The target was CTP pyrophosphohydrolase from Rhodobacterales.

Target sequence: MAYRARPGAYAVLMRDGRILLTRQVTPDADELQLPGGGIERGEQLRPALIREVREETGYTCSVGRRLGAFRQFTWMPDYGFHAEKLCHVYLGRPGLCLGPATEAGHRAVWLRPEAAVSRIASPGSRRLLAAFLAGGR

Starting nanobody, numbered sequentially along the chain: QLQLVESGGGLVQAGGSMRLSCAASRNVDFYQRGWHRQAPGKQRELVAKIFFGYTYWADSVKGRFTISRDNTKNTVYLQMNSLKVEDTAVYYCAAVDPVIWRKYWGQGTQVTVSS

All structures and binding outcomes were predicted, and none was measured.

## Trial 1

Of the starting design and its Q32->R, W101->L variant, the better predicted binder was the variant, which became the parent. In CDR1, Q32 had hydrogen-bonded to the target backbone at G136; the longer arginine bonded to it at F132 and R137 and lay against F132, despite the nearby positive charge of target R65. In CDR3, leucine preserved the tryptophan's contact with R65. Neither mutation was tested alone.

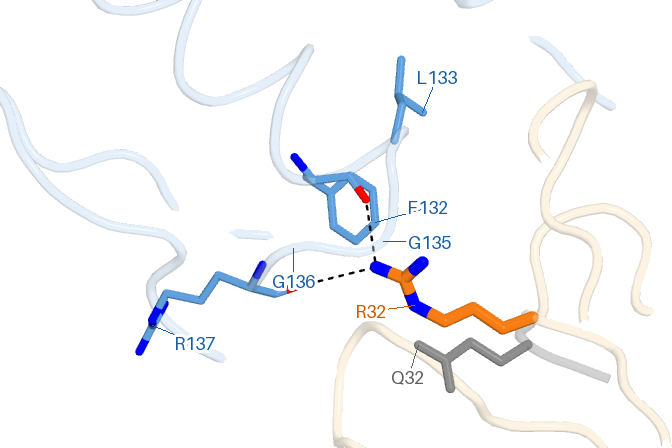
Q32->R, with the old side chain in gray, the new in orange, and target residues including F132, G136 and R137 in blue. In every panel, a dashed line is a polar contact in that particular model; only those that persist from model to model count as bonds in the text.

## Trial 2

Given F51->L and D97->G, binding was expected to be greatly diminished, and the parent was kept. F51 in CDR2 had rested on target F132 and L133, while D97 in CDR3 had formed a salt bridge with target R93. The variant could not be placed reliably, possibly because glycine removed that charge pair and loosened the loop.

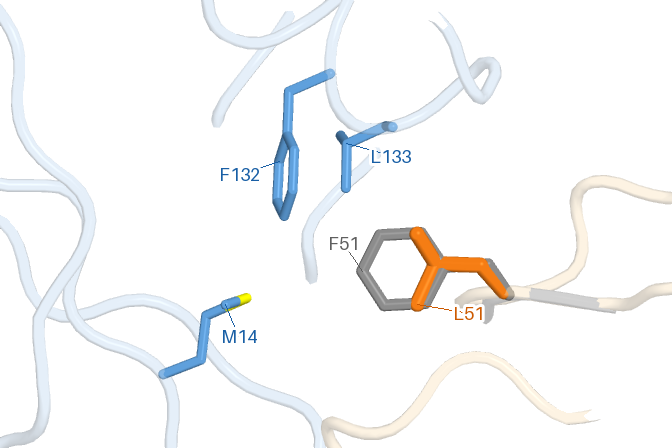
F51->L overlaid on the parent's pose, beside target M14, F132 and L133.

## Trial 3

Carrying F30->K and F52->Y, the binder was severely impaired in predicted binding and was dropped. F30 in CDR1 had touched target M14, and F52 in CDR2 had touched target M14, G17, P113 and L133. No dependable complex emerged; a charge and a hydroxyl may have been costly to bury against this largely nonpolar patch.

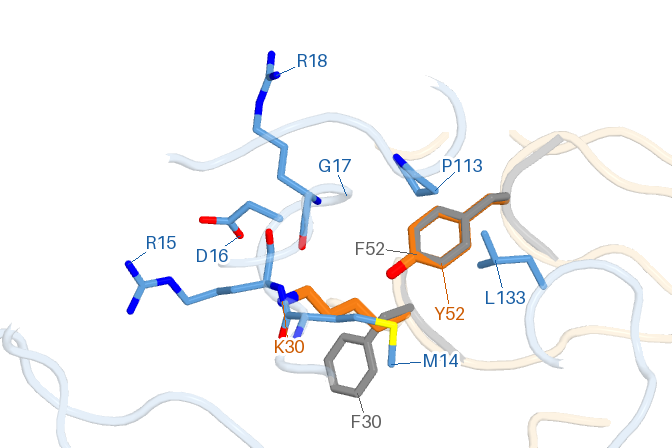
F30->K and F52->Y overlaid on the parent's pose, near target M14, G17, P113 and L133.

## Trial 4

Modelled binding after F52->N and Y54->F was about the same, so the parent stayed. Asparagine gave up target M14, G17 and P113 but hydrogen-bonded to the L133 backbone, perhaps in compensation. Nearby in CDR2, F54 kept target A134 and lost L133. Binder F30 and F51 gained contacts, while R32 lost its hold on target F132.

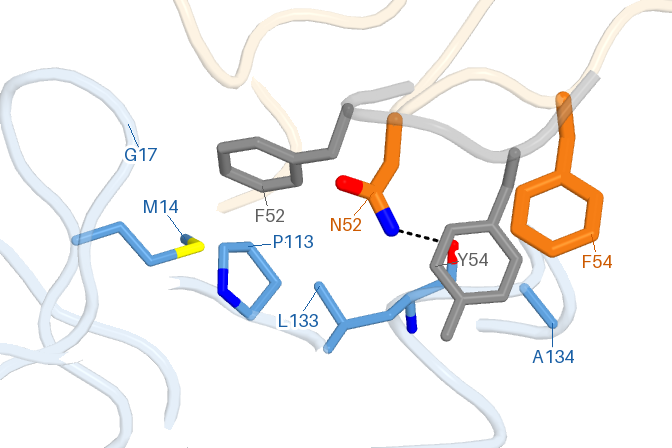
F52->N and Y54->F with target M14, P113, L133 and A134.

## Trial 5

When R32->F and V99->E were introduced, binding was predicted to weaken sharply, and neither was retained. The variant's position on the target was uncertain. Phenylalanine lacked the hydrogen-bond donors of arginine, and glutamate put a charge where V99 in CDR3 had nestled against target L91, G92 and R93. Either could have been responsible.

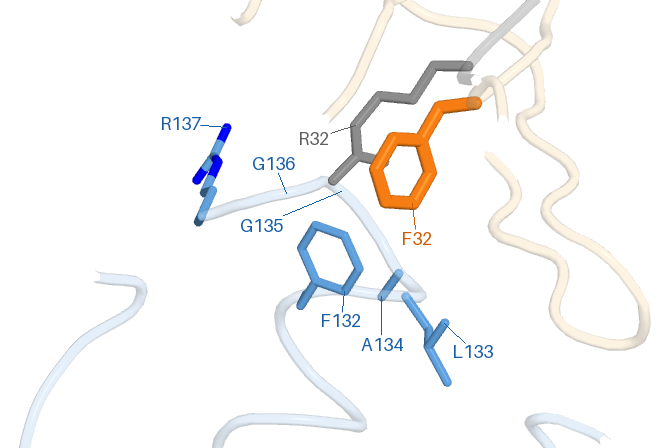
R32->F beside target residues F132 through R137.

## Trial 6

According to the prediction, the F30->I, P98->Y variant bound much like the parent, which was kept. Isoleucine still touched target M14 and added R15. In CDR3, tyrosine preserved the proline's contact with target F132 and its backbone hydrogen bond to target R65, and also reached M14 and L91. The wider contact brought no evident benefit.

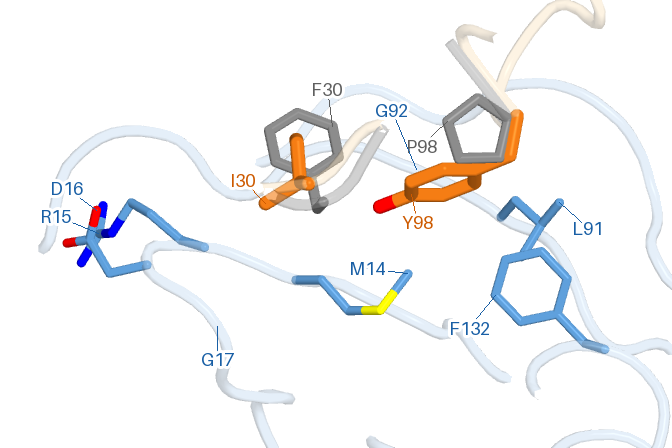
F30->I and P98->Y with target M14, R15, L91 and F132.

## Trial 7

Between the parent and the Y31->N, R32->Y variant, the parent was by far the better predicted binder and remained in place. Y31 in CDR1 had only grazed target R93, so losing the hydrogen bonds of R32 seemed the likelier cause, although no reliable complex was available to confirm it.

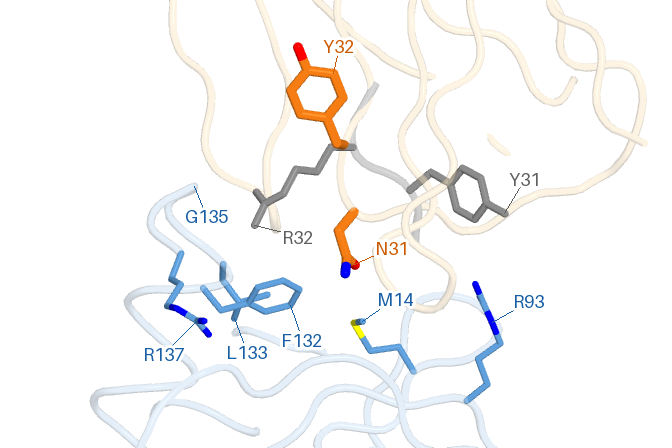
Y31->N and R32->Y overlaid on the parent's pose, near target R93, F132 and R137.

## Trial 8

With D29->L and L101->W, expected binding was diminished, and both mutations were discarded. In CDR1, leucine relieved a like-charge pairing with target D16 but lost the aspartate's hydrogen bond to the target G17 backbone. The restored tryptophan touched target R137 as well as R65. The lost bond or the added bulk may have outweighed these gains.

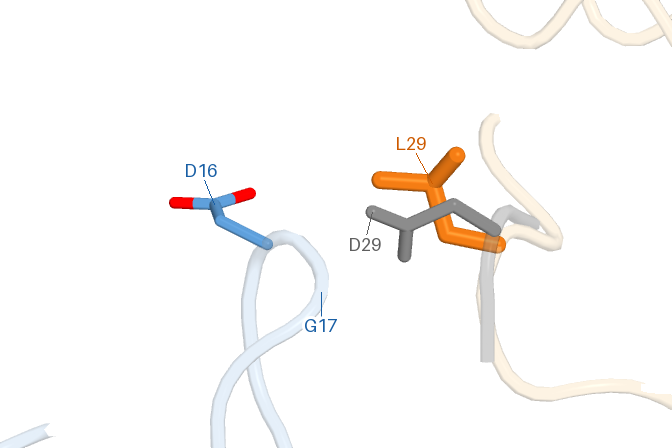
D29->L beside target D16 and G17.

## Trial 9

Bearing F30->Y and Y54->W, the binder was predicted to be greatly impaired relative to the parent, which was retained. F30 had contacted target M14, and Y54 had contacted target L133 and A134. Both replacements were larger aromatics, but the variant had no trustworthy placement, and the contacts did not explain the loss.

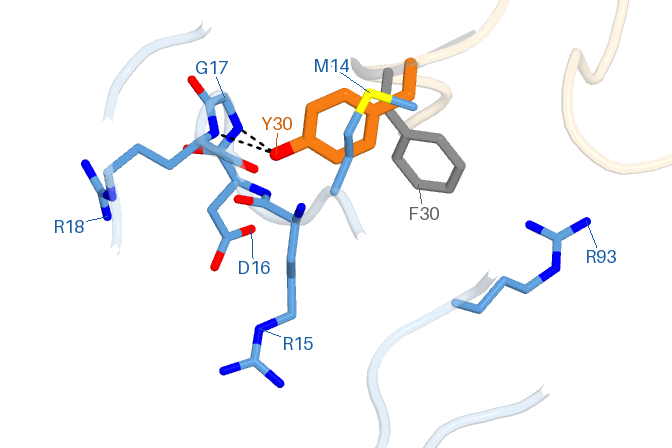
F30->Y with target M14 through R18 and R93.

## Trial 10

Computed binding after G53->S and V99->F was stronger, and this variant became the parent. In CDR2, serine hydrogen-bonded to target E114, where glycine had made no consistent contact. Phenylalanine covered target L91, G92 and R93 as valine had, though without the backbone bond to R65. The new polar contact or the larger nonpolar surface may have offset this and the packing lost at binder F30 and F52.

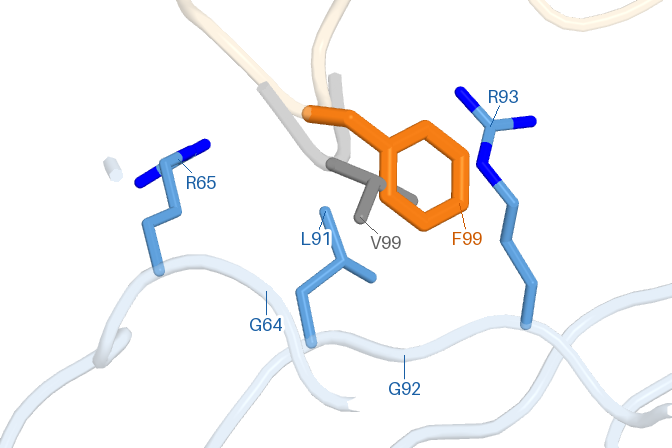
V99->F with target R65, L91, G92 and R93.

## Trial 11

When D29->E, Y54->W and P98->I were introduced, binding was predicted to improve, and all three were carried forward. Tyrosine had touched target E114 and L133; the broader tryptophan also reached P113, V117 and A134, spanning two helical segments. Isoleucine added target L91 to the proline's contacts. Glutamate restored a hydrogen bond to the target G17 backbone that D29 had ceased to make, albeit near the negative D16. Their separate contributions were unresolved.

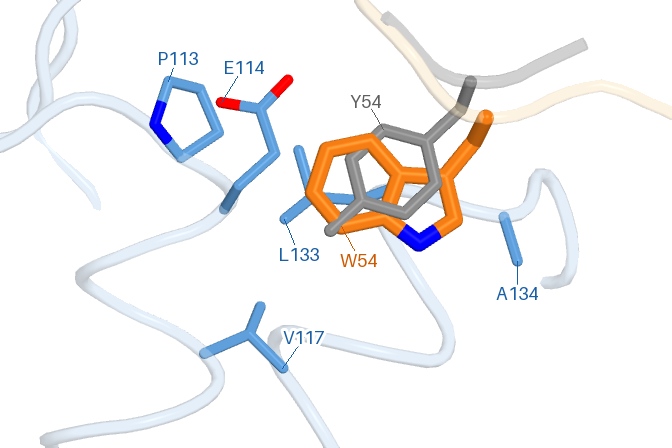
Y54->W with target P113, E114, V117, L133 and A134.

## Trial 12

In the prediction, the F51->L, Y56->V variant bound better than the parent and replaced it. Leucine kept the phenylalanine's contacts with target F132 and L133. Valine, also in CDR2, met target A134, whereas tyrosine had made no lasting contact. The smaller side chains may have let the loop settle differently: binder K49 and S53 gained hydrogen bonds to the target A134 backbone and R112, respectively, while E29 lost its bond to target G17. Leucine's acceptance here suggested that D97->G or the earlier surroundings caused the loss in trial 2.

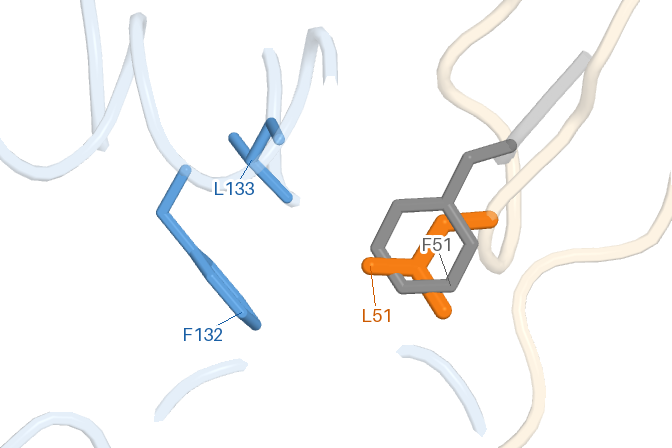
F51->L beside target F132 and L133.

## Trial 13

Of the parent and the F30->Y, F52->M variant, the better modelled binder was the variant, which was adopted. Tyrosine kept the contact with target M14, hydrogen-bonded to its backbone and reached target R93. Flexible methionine retained target M14 and G17 and added R18, I19 and P113, although binder S53 lost its bond to R112. Y30 and W54, unfavorable together in trial 9, now coexisted, suggesting that their effect depended on neighboring residues.

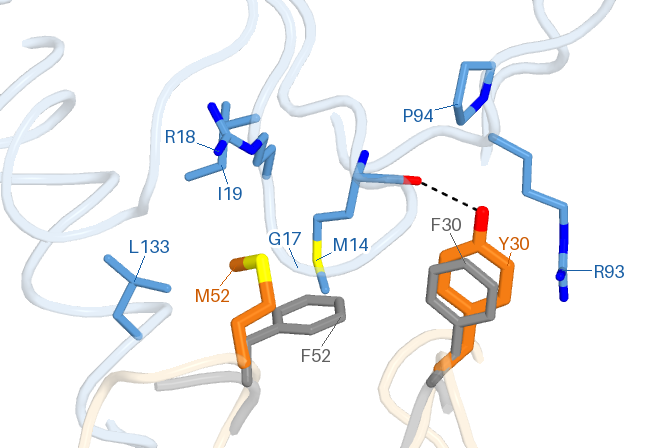
F30->Y and F52->M with target M14, G17, R18, I19 and R93.

## Trial 14

Given E29->D and I98->W, expected binding fell steeply, and the parent was kept. The shorter aspartate lost the glutamate's hydrogen bond to the target D16 backbone, and binder Y30 lost its bond to target M14. Tryptophan touched the same target residues as isoleucine, so its bulk may have disturbed CDR1 without adding a new partner.

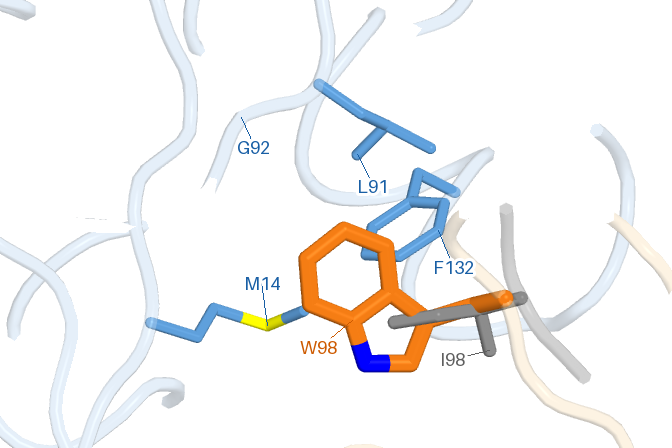
I98->W with target M14, L91, G92 and F132.

## Trial 15

Carrying R32->V and W54->F, the binder was much poorer in predicted binding than the parent and was set aside. No convincing bound arrangement was found. Valine's side chain could not reproduce the hydrogen bonds from R32 to the target backbone at F132 and L133, and phenylalanine offered less surface than tryptophan to target P113, E114, V117 and L133. Both may have contributed.

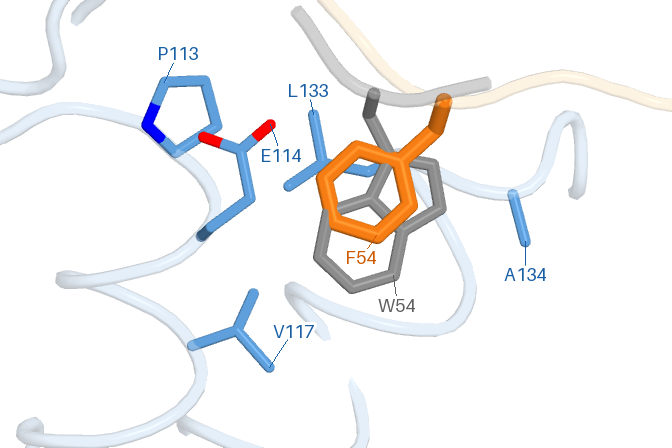
W54->F with target P113, E114, V117, L133 and A134.

## What the predictions favored

The best design came from trial 13 and was predicted to bind far better than the starting nanobody, with a confidently modelled interface.

Final sequence: QLQLVESGGGLVQAGGSMRLSCAASRNVEYYRRGWHRQAPGKQRELVAKILMSWTVWADSVKGRFTISRDNTKNTVYLQMNSLKVEDTAVYYCAAVDIFILRKYWGQGTQVTVSS

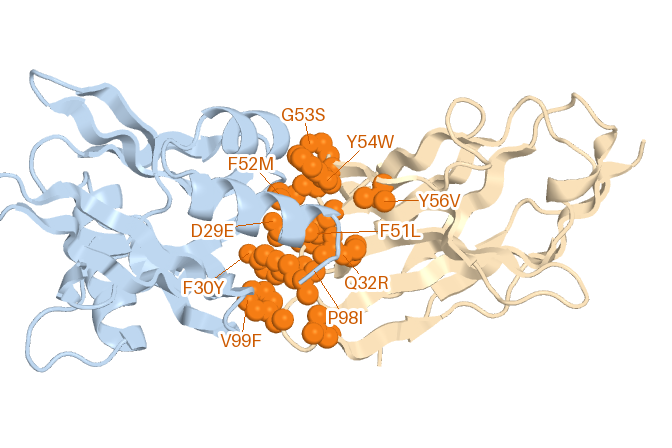
The final complex, with the target in pale blue, the binder in pale orange and side chains that differ from the start as orange spheres.

The predictions favored nonpolar coverage of target M14, L91, P113, F132 and L133. In CDR2, this came from aliphatic L51 and V56, flexible M52 and a broad W54 ring across the helices. In CDR3, I98 and F99 covered the strands around target L91 and made backbone hydrogen bonds to target R65, against which binder L101 rested.

Around this patch, the favored side chains formed hydrogen bonds, mostly to the target backbone: binder E29, Y30, R32 and K49 did so, and S53 engaged target E114. A long hydrogen-bond donor appeared to suit position 32, since every aromatic or aliphatic replacement of arginine accompanied a large predicted loss.

The predictions disfavored variants with lysine at binder position 30, glutamate at 99, glycine at 97, or tryptophan at 98 alongside a shortened residue 29. Because mutations always came in groups, these preferences remained inferences, and the opposite outcomes seen with Y30, L51 and W54 argued against rejecting a side chain after a single combination.